Interviewer: How does a nanobody grip a largely helical surface where small hydrophobic side chains sit among polar and charged ones? That is the problem posed by this RNA polymerase sigma-70 region 4 domain-containing protein from Hoylesella.

The target sequence is: MDALTAEMHAVLMHLGQNPGCISHRMEHYIEHIFHLLPADHETIALQYFGIFGKTAVPLDRLAETNGYSLETMAMQIETDLRRLAVTPEWQMVRQLIQF

The starting nanobody is: EVQLVESGGGLVQPGGSLRLSCAASGRTFGLWSMAWYRQAPGKGRELVAGITSGGSTEYADSVKGRFTISRDNAKNTLYLQMNSLRPEDTAVYYCVAIPVGRVDYLHSPYFLGSYWGQGTLVTVSS

This is the structural model for those sequences.
């Protein structure tokens, strides 16, 4: 992953492991950013990270459930994150949250 | 991408000490679990020591009491203090960043979004 996508991945993994680590307003804003993905891609991403009401699903189980190889599932998640990471919406999140 | 650069490897006599460093890039160092893996000639890569984002540590039995892992989140740096070195400690040592904070994931360094350094050679020989 490129540096911006890797940063986003790490932030979202942290959010899933530490519910409430950011304000409810910021959580709501990030949730709306995921609406930029196709609905099935959004659902899979939320399950992967375990955020916004979803329980985290291991990548291999997520691939199996959706009829993908592990490699294909990983590539979809990375591609979707890359698309989101460059959006003005995500760039605003980066400026407002502290790491 | 996250960049990890190891340093501090070299040639040392049995019983000697070395301190390895791993410099990490990026703004999210404190969110990562970090580990040292090593690969001896003809062998697979094995966990040497790990430290979670929360500060919990784990060590391979073969290095307990001799090696100490630590991190400095302000400097984006991971350390491995290696004391009482033995010839069997000879290996290439790798810095690994894992984007999950649970200790059991220190054993799964191929998790999506994990990164490996290039490695630094430690040779323990008379």
């Amino acid at each position: 992953m490129d540096a911006l996508t890797a940063e986003m991945h790490a932030v979202l993994m942290h959010l899933g492991q530490n519910p409430g680590c950011i304000s409810h307003r910021m959580e709501h804003y990030i949730e709306h950013i995921f609406h930029l993905l196709p609905a099935d891609h959004e659902t899979i991403a939320l399950q992967y990270f375990g955020i916004f009401g979803k329980t985290a699903v291991p990548l291999d189980r997520l691939a199996e459930t959706n009829g993908y190889s592990l490699e294909t599932m990983a590539m979809q998640i990375e591609t979707d994150l890359r698309r989101l990471a460059v959006t003005p919406e995500w760039q605003m999140v980066r400026q407002l949250i502290q790491f | 991408e996250v960049q990890l650069v190891e340093s501090g490897g070299g040639l040392v006599q049995p019983g000697g000490s070395l301190r390895l460093s791993c410099a990490a890039s990026g703004r999210t160092f404190g969110l990562w679990s970090m580990a040292w893996y090593r690969q001896a000639p003809g062998k697979g890569r094995e966990l040497v020591a790990g430290i979670t984002s929360g500060g919990s540590t784990e060590y391979a039995d073969s290095v307990k009491g001799r090696f100490t892992i630590s991190r400095d989140n302000a400097k984006n740096t991971l350390y491995l203090q290696m004391n009482s070195l033995r010839p069997e400690d000879t290996a290439v040592y790798y810095c690994v960043a894992i984007p999950v904070g649970r200790v059991d994931y220190l054993h799964s360094p191929y998790f999506l979004g994990s990164y490996w350094g290039q490695g630094t050679l430690v040779t323990v020989s008379s």

Designer: None of these binders has been made or tested, so structures and binding effects alike are predictions. Numbering is sequential along each chain, rather than by an antibody scheme. Each variant is compared with the incumbent, the best design so far.

Interviewer: Does the V100→H variant, in the binder's CDR3 loop, hold the target more tightly?

Designer: Seemingly yes, as modelled, and it becomes the incumbent. Valine only rests against target Q17. Histidine keeps that contact and adds a hydrogen bond, so its polar ring probably suits the glutamine better.

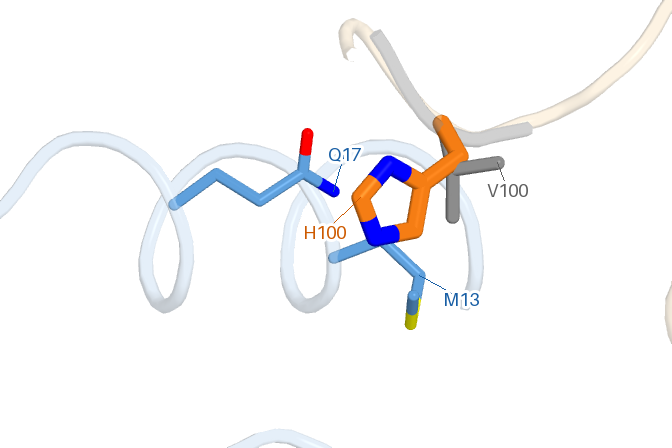
V100→H near target M13 and Q17, with the old side chain gray, the new one orange and target residues blue. Only one of the repeated predictions is pictured each time, with dashes for its possible hydrogen bonds; the discussion ignores those that don't recur across predictions.

Interviewer: Could L31→I, in CDR1, cost the binder some grip?

Designer: No, the predicted grip stays as before, and leucine remains. Both isomers touch target A10, V11 and H14. Isoleucine also reaches target F99, but binder R27 and T28 lose it, so gains and losses may cancel.

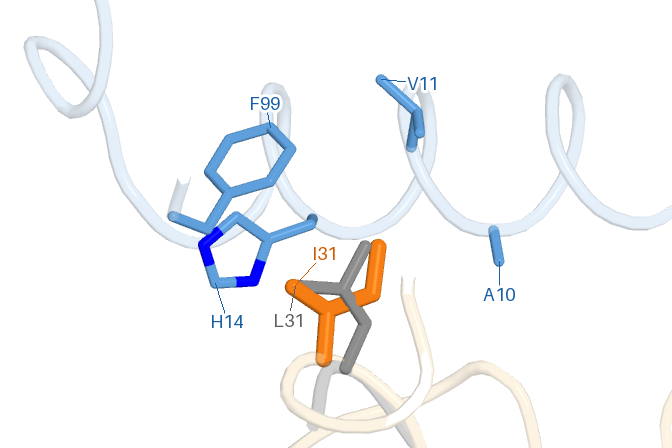
L31→I beside target A10, V11, H14 and F99.

Interviewer: Tell me if T28→I, also in CDR1, compromises binding.

Designer: Yes, predicted binding is badly compromised. Threonine lies against target E7 and F99, whereas the isoleucine variant cannot be placed reliably, leaving no contacts to explain the loss.

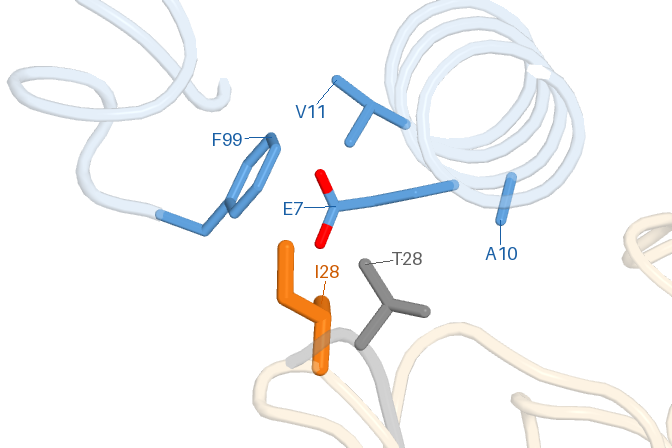
T28→I with target E7, A10, V11 and F99.

Interviewer: What is the expected affinity change for R27→Y, next door?

Designer: A large decrease. Arginine hydrogen-bonds to the backbone of target R94, despite their like charges, and touches target F99. Tyrosine leaves the binding arrangement uncertain; perhaps its rigid ring cannot reproduce that bond.

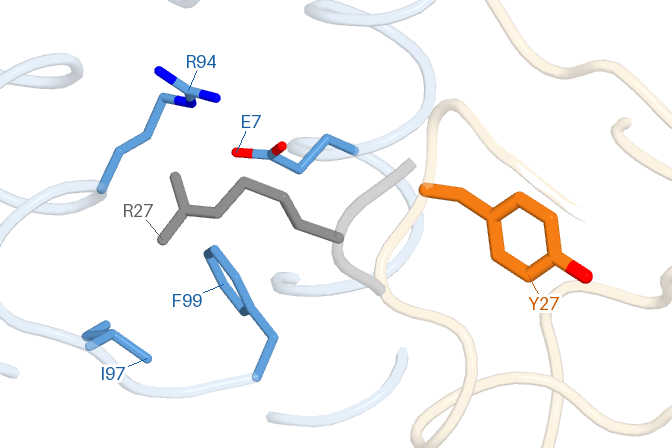
R27→Y overlaid on the earlier pose, near target E7, R94, I97 and F99.

Interviewer: Compare L31→Q with the incumbent: which binds more tightly?

Designer: The incumbent, by a wide predicted margin. Leucine covers target A10, V11 and H14, while the glutamine variant finds no convincing fit. A polar amide probably suits this mostly nonpolar patch poorly.

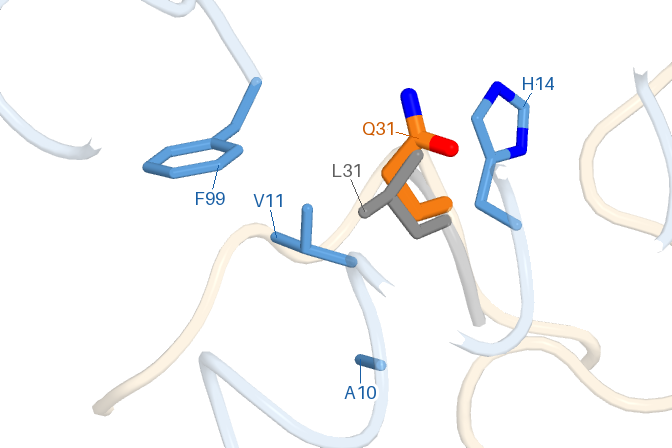
L31→Q overlaid on the earlier pose, near target A10, V11, H14 and F99.

Interviewer: Does Y115→I, in CDR3, give a tighter hold?

Designer: The prediction says yes, and the mutation is carried forward. Tyrosine sits against target A6, which isoleucine only grazes. Binder W32 now meets that alanine, and binder L31 trades target A10 for F99, among other shifts. Less bulk may let the neighbouring residues settle differently.

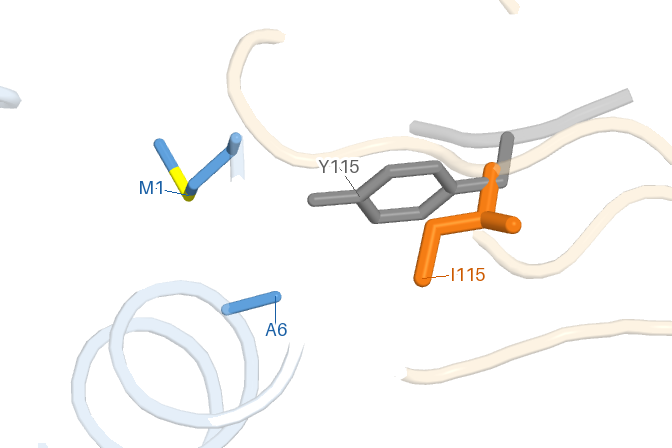
Y115→I beside target M1 and A6.

Interviewer: Could L112→K, in the same loop, cost some grip?

Designer: Yes, the modelled grip loosens sharply. Leucine contacts target M1, Y48 and L59, and with lysine no dependable complex emerges. Burying a charge among those hydrophobic groups is probably costly.

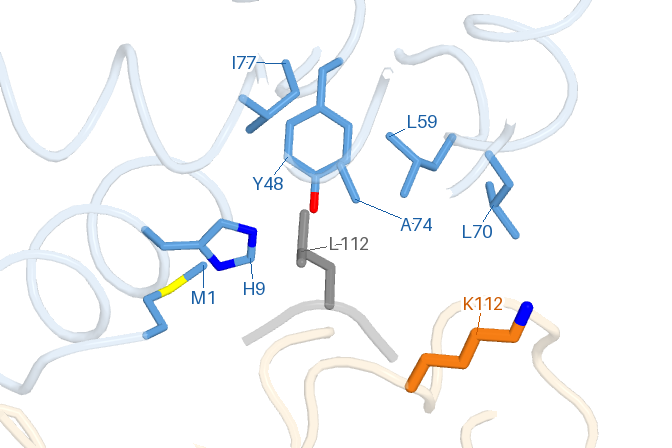
L112→K overlaid on the earlier pose, with target residues including M1, Y48 and L59.

Interviewer: Tell me if the adjacent F111→S compromises binding.

Designer: No, predicted binding is intact, though the incumbent stays. Phenylalanine leans on target M13, while serine makes no lasting contact, and binder H100 loses its packing against target Q17. The ring appears dispensable.

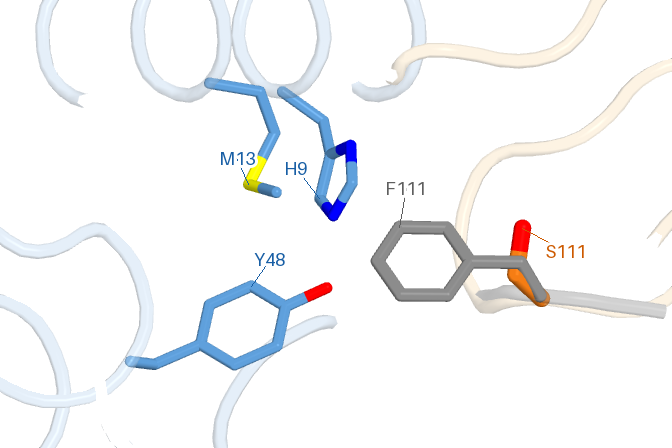
F111→S with target H9, M13 and Y48.

Interviewer: What affinity change is expected from L31→I, now that the binder carries I115?

Designer: A large increase, making this the incumbent. Leucine here touches target V11, H14 and F99; isoleucine holds those and recovers A10. Its branching near the backbone may fill the patch better in this setting. The same mutation is neutral alongside binder Y115, so its value depends on the rest of the design.

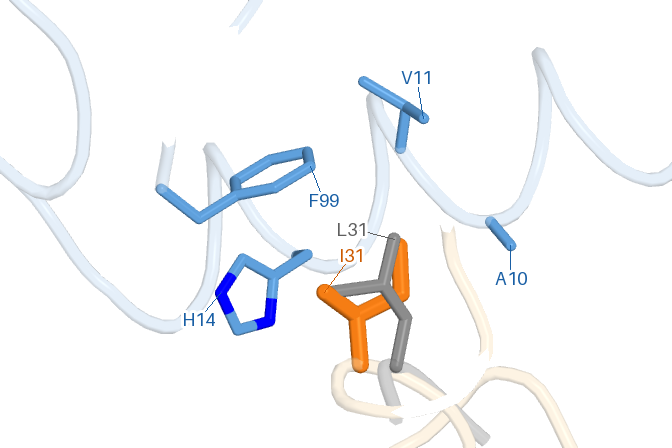
L31→I among target A10, V11, H14 and F99.

Interviewer: Which binds more tightly, the incumbent or the variant with P99→Y in CDR3?

Designer: The incumbent is predicted to, by far. Proline rests on target H9 and A10. Tyrosine contacts target A10, M13 and H14, hydrogen-bonding to the last, but the binder shifts. Its E1 and R27 lose their hydrogen bonds to target E7 and R94, respectively. The new contacts apparently cannot repay that displacement.

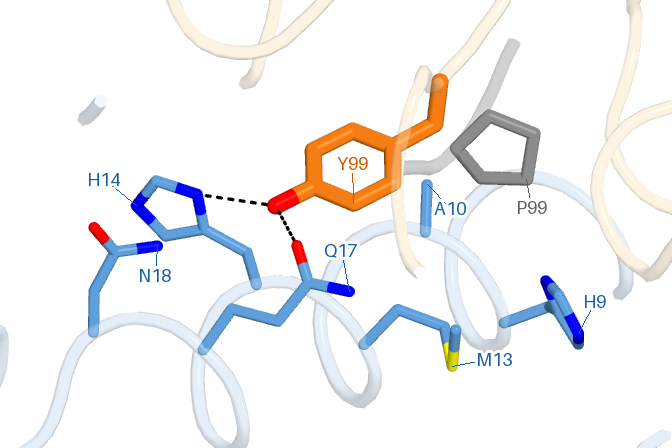
P99→Y with target residues including H9, A10, M13 and H14.

Interviewer: Does the L112→F variant hold on more tightly?

Designer: Seemingly not; its computed grip stays similar, so leucine is retained. In this incumbent, leucine touches target M1 and H9. Phenylalanine extends to target Y48, L59, A74 and I77 as well. The hydrophobic surroundings seem to accept a ring, but the contacts don't explain why it brings no gain.

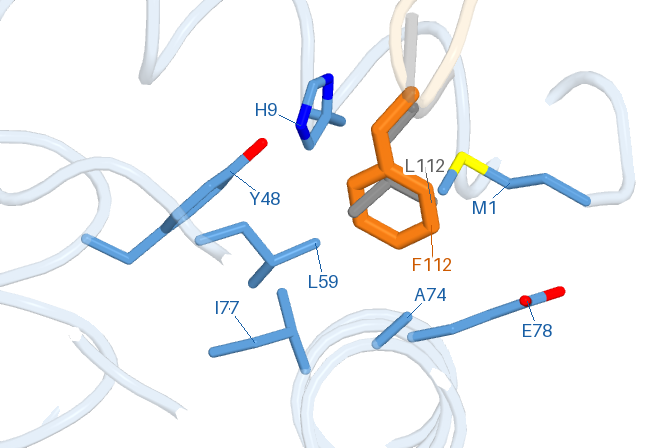
L112→F with target residues including M1, H9, Y48, L59, A74 and I77.

Interviewer: Could L112→K weaken the grip of the present incumbent?

Designer: Yes, the predicted loss is again severe. Leucine's contacts with target M1 and H9 give way to a complex with no clear arrangement. Since phenylalanine is tolerated, charge is a likelier cause than size.

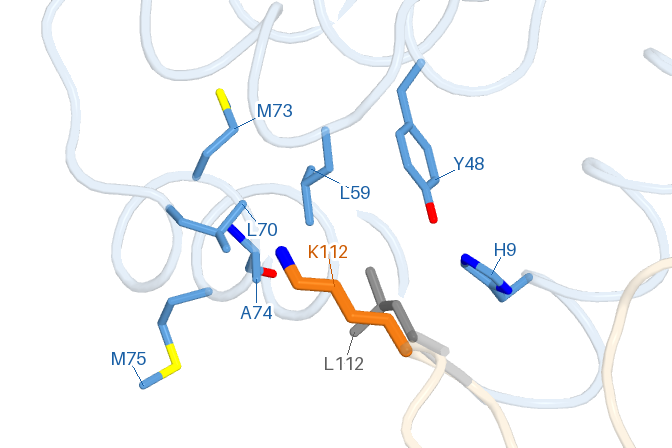
L112→K overlaid on the earlier pose, with target residues including H9, Y48, L59 and A74.

Interviewer: Tell me if G101→L, in CDR3, compromises binding.

Designer: Yes, heavily, according to the prediction. Glycine's backbone hydrogen-bonds to target Q17, while leucine keeps no stable contact. Binder E1 also loses its bond to target E7, and binder F111 leaves target M13. The loop may need glycine's small size or backbone freedom.

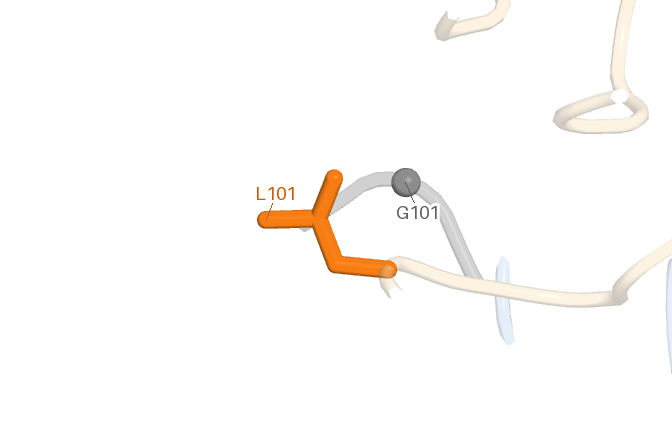
G101→L with the old binder laid onto the new pose and no target residue close enough to draw.

Interviewer: What is the expected affinity change for T28→F?

Designer: None to speak of, so threonine stays. It touches only target E7 here, and phenylalanine adds target V11, I97 and F99. Losing the bond between binder E1 and target E7 may offset that. Neither bulk nor a missing hydroxyl alone, then, readily explains the earlier isoleucine result, although the surrounding design differs.

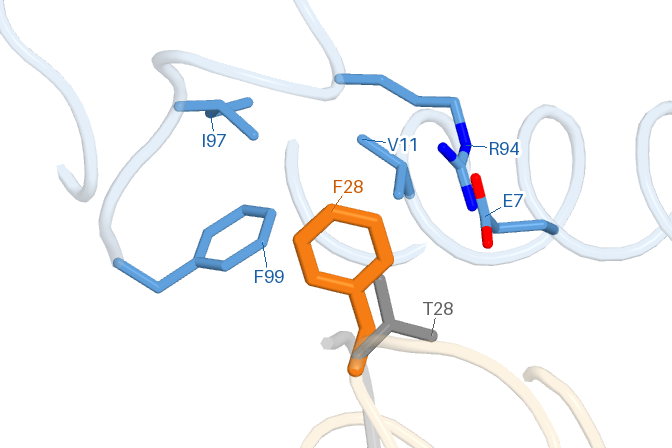
T28→F beside target E7, V11, R94, I97 and F99.

Interviewer: Compare F111→R with the incumbent: which holds tighter?

Designer: The incumbent does, in the prediction. Arginine gives up phenylalanine's contact with target M13 and finds no regular partner. Serine loses that contact without penalty, so the trouble probably lies in bringing a long, charged side chain here.

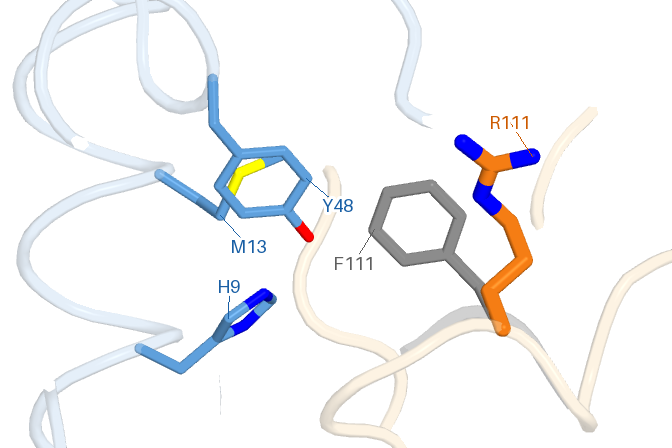
F111→R near target H9, M13 and Y48.

Interviewer: Does G113→R, in CDR3, tighten the hold?

Designer: Seemingly not; the modelled grip loosens greatly. Glycine just brushes target M1, A6 and H9, and the arginine variant has no trustworthy placement. There may be too little room for a large, charged group.

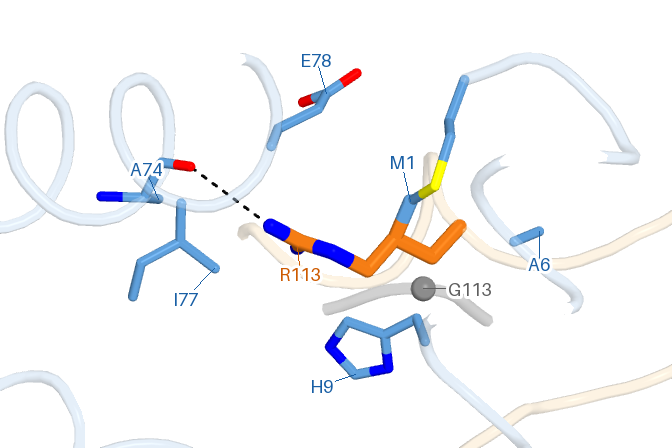
G113→R with target residues including M1, A6 and H9.

Interviewer: Which design comes out best overall?

Designer: The one carrying V100→H, Y115→I and L31→I. It is predicted to bind far better than the start, with a confidently modelled interface.

Its sequence is: EVQLVESGGGLVQPGGSLRLSCAASGRTFGIWSMAWYRQAPGKGRELVAGITSGGSTEYADSVKGRFTISRDNAKNTLYLQMNSLRPEDTAVYYCVAIPHGRVDYLHSPYFLGSIWGQGTLVTVSS

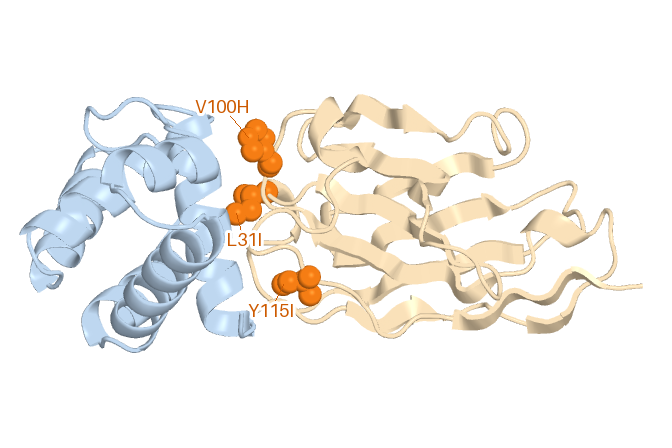
The whole final complex, with the target pale blue, the binder pale orange and side chains that differ from the start as orange spheres.

Interviewer: So what does this target want from a binder?

Designer: The predictions favor fitted hydrophobic packing, supported by hydrogen bonds. Binder I31 covers target A10, V11, H14 and F99, and pays off when isoleucine also replaces tyrosine at binder position 115. Binder W32 lies over target A6 and A10, though no variant probes it. Position 112 suits a hydrophobic residue, either leucine or phenylalanine.

For the polar contacts, they favor histidine at binder position 100 and glycine at 101, both bonding to target Q17, and arginine at 27, reaching the backbone of target R94. Binder position 28 accepts threonine or phenylalanine, and 111 accepts phenylalanine or serine.

They argue against bulky replacements for binder P99, G101 and G113, positive charge at 111 or 112, glutamine at 31, isoleucine at 28 and tyrosine at 27. Extra contacts alone do not ensure tighter predicted binding, so each mutation needs judging by what happens across the whole interface.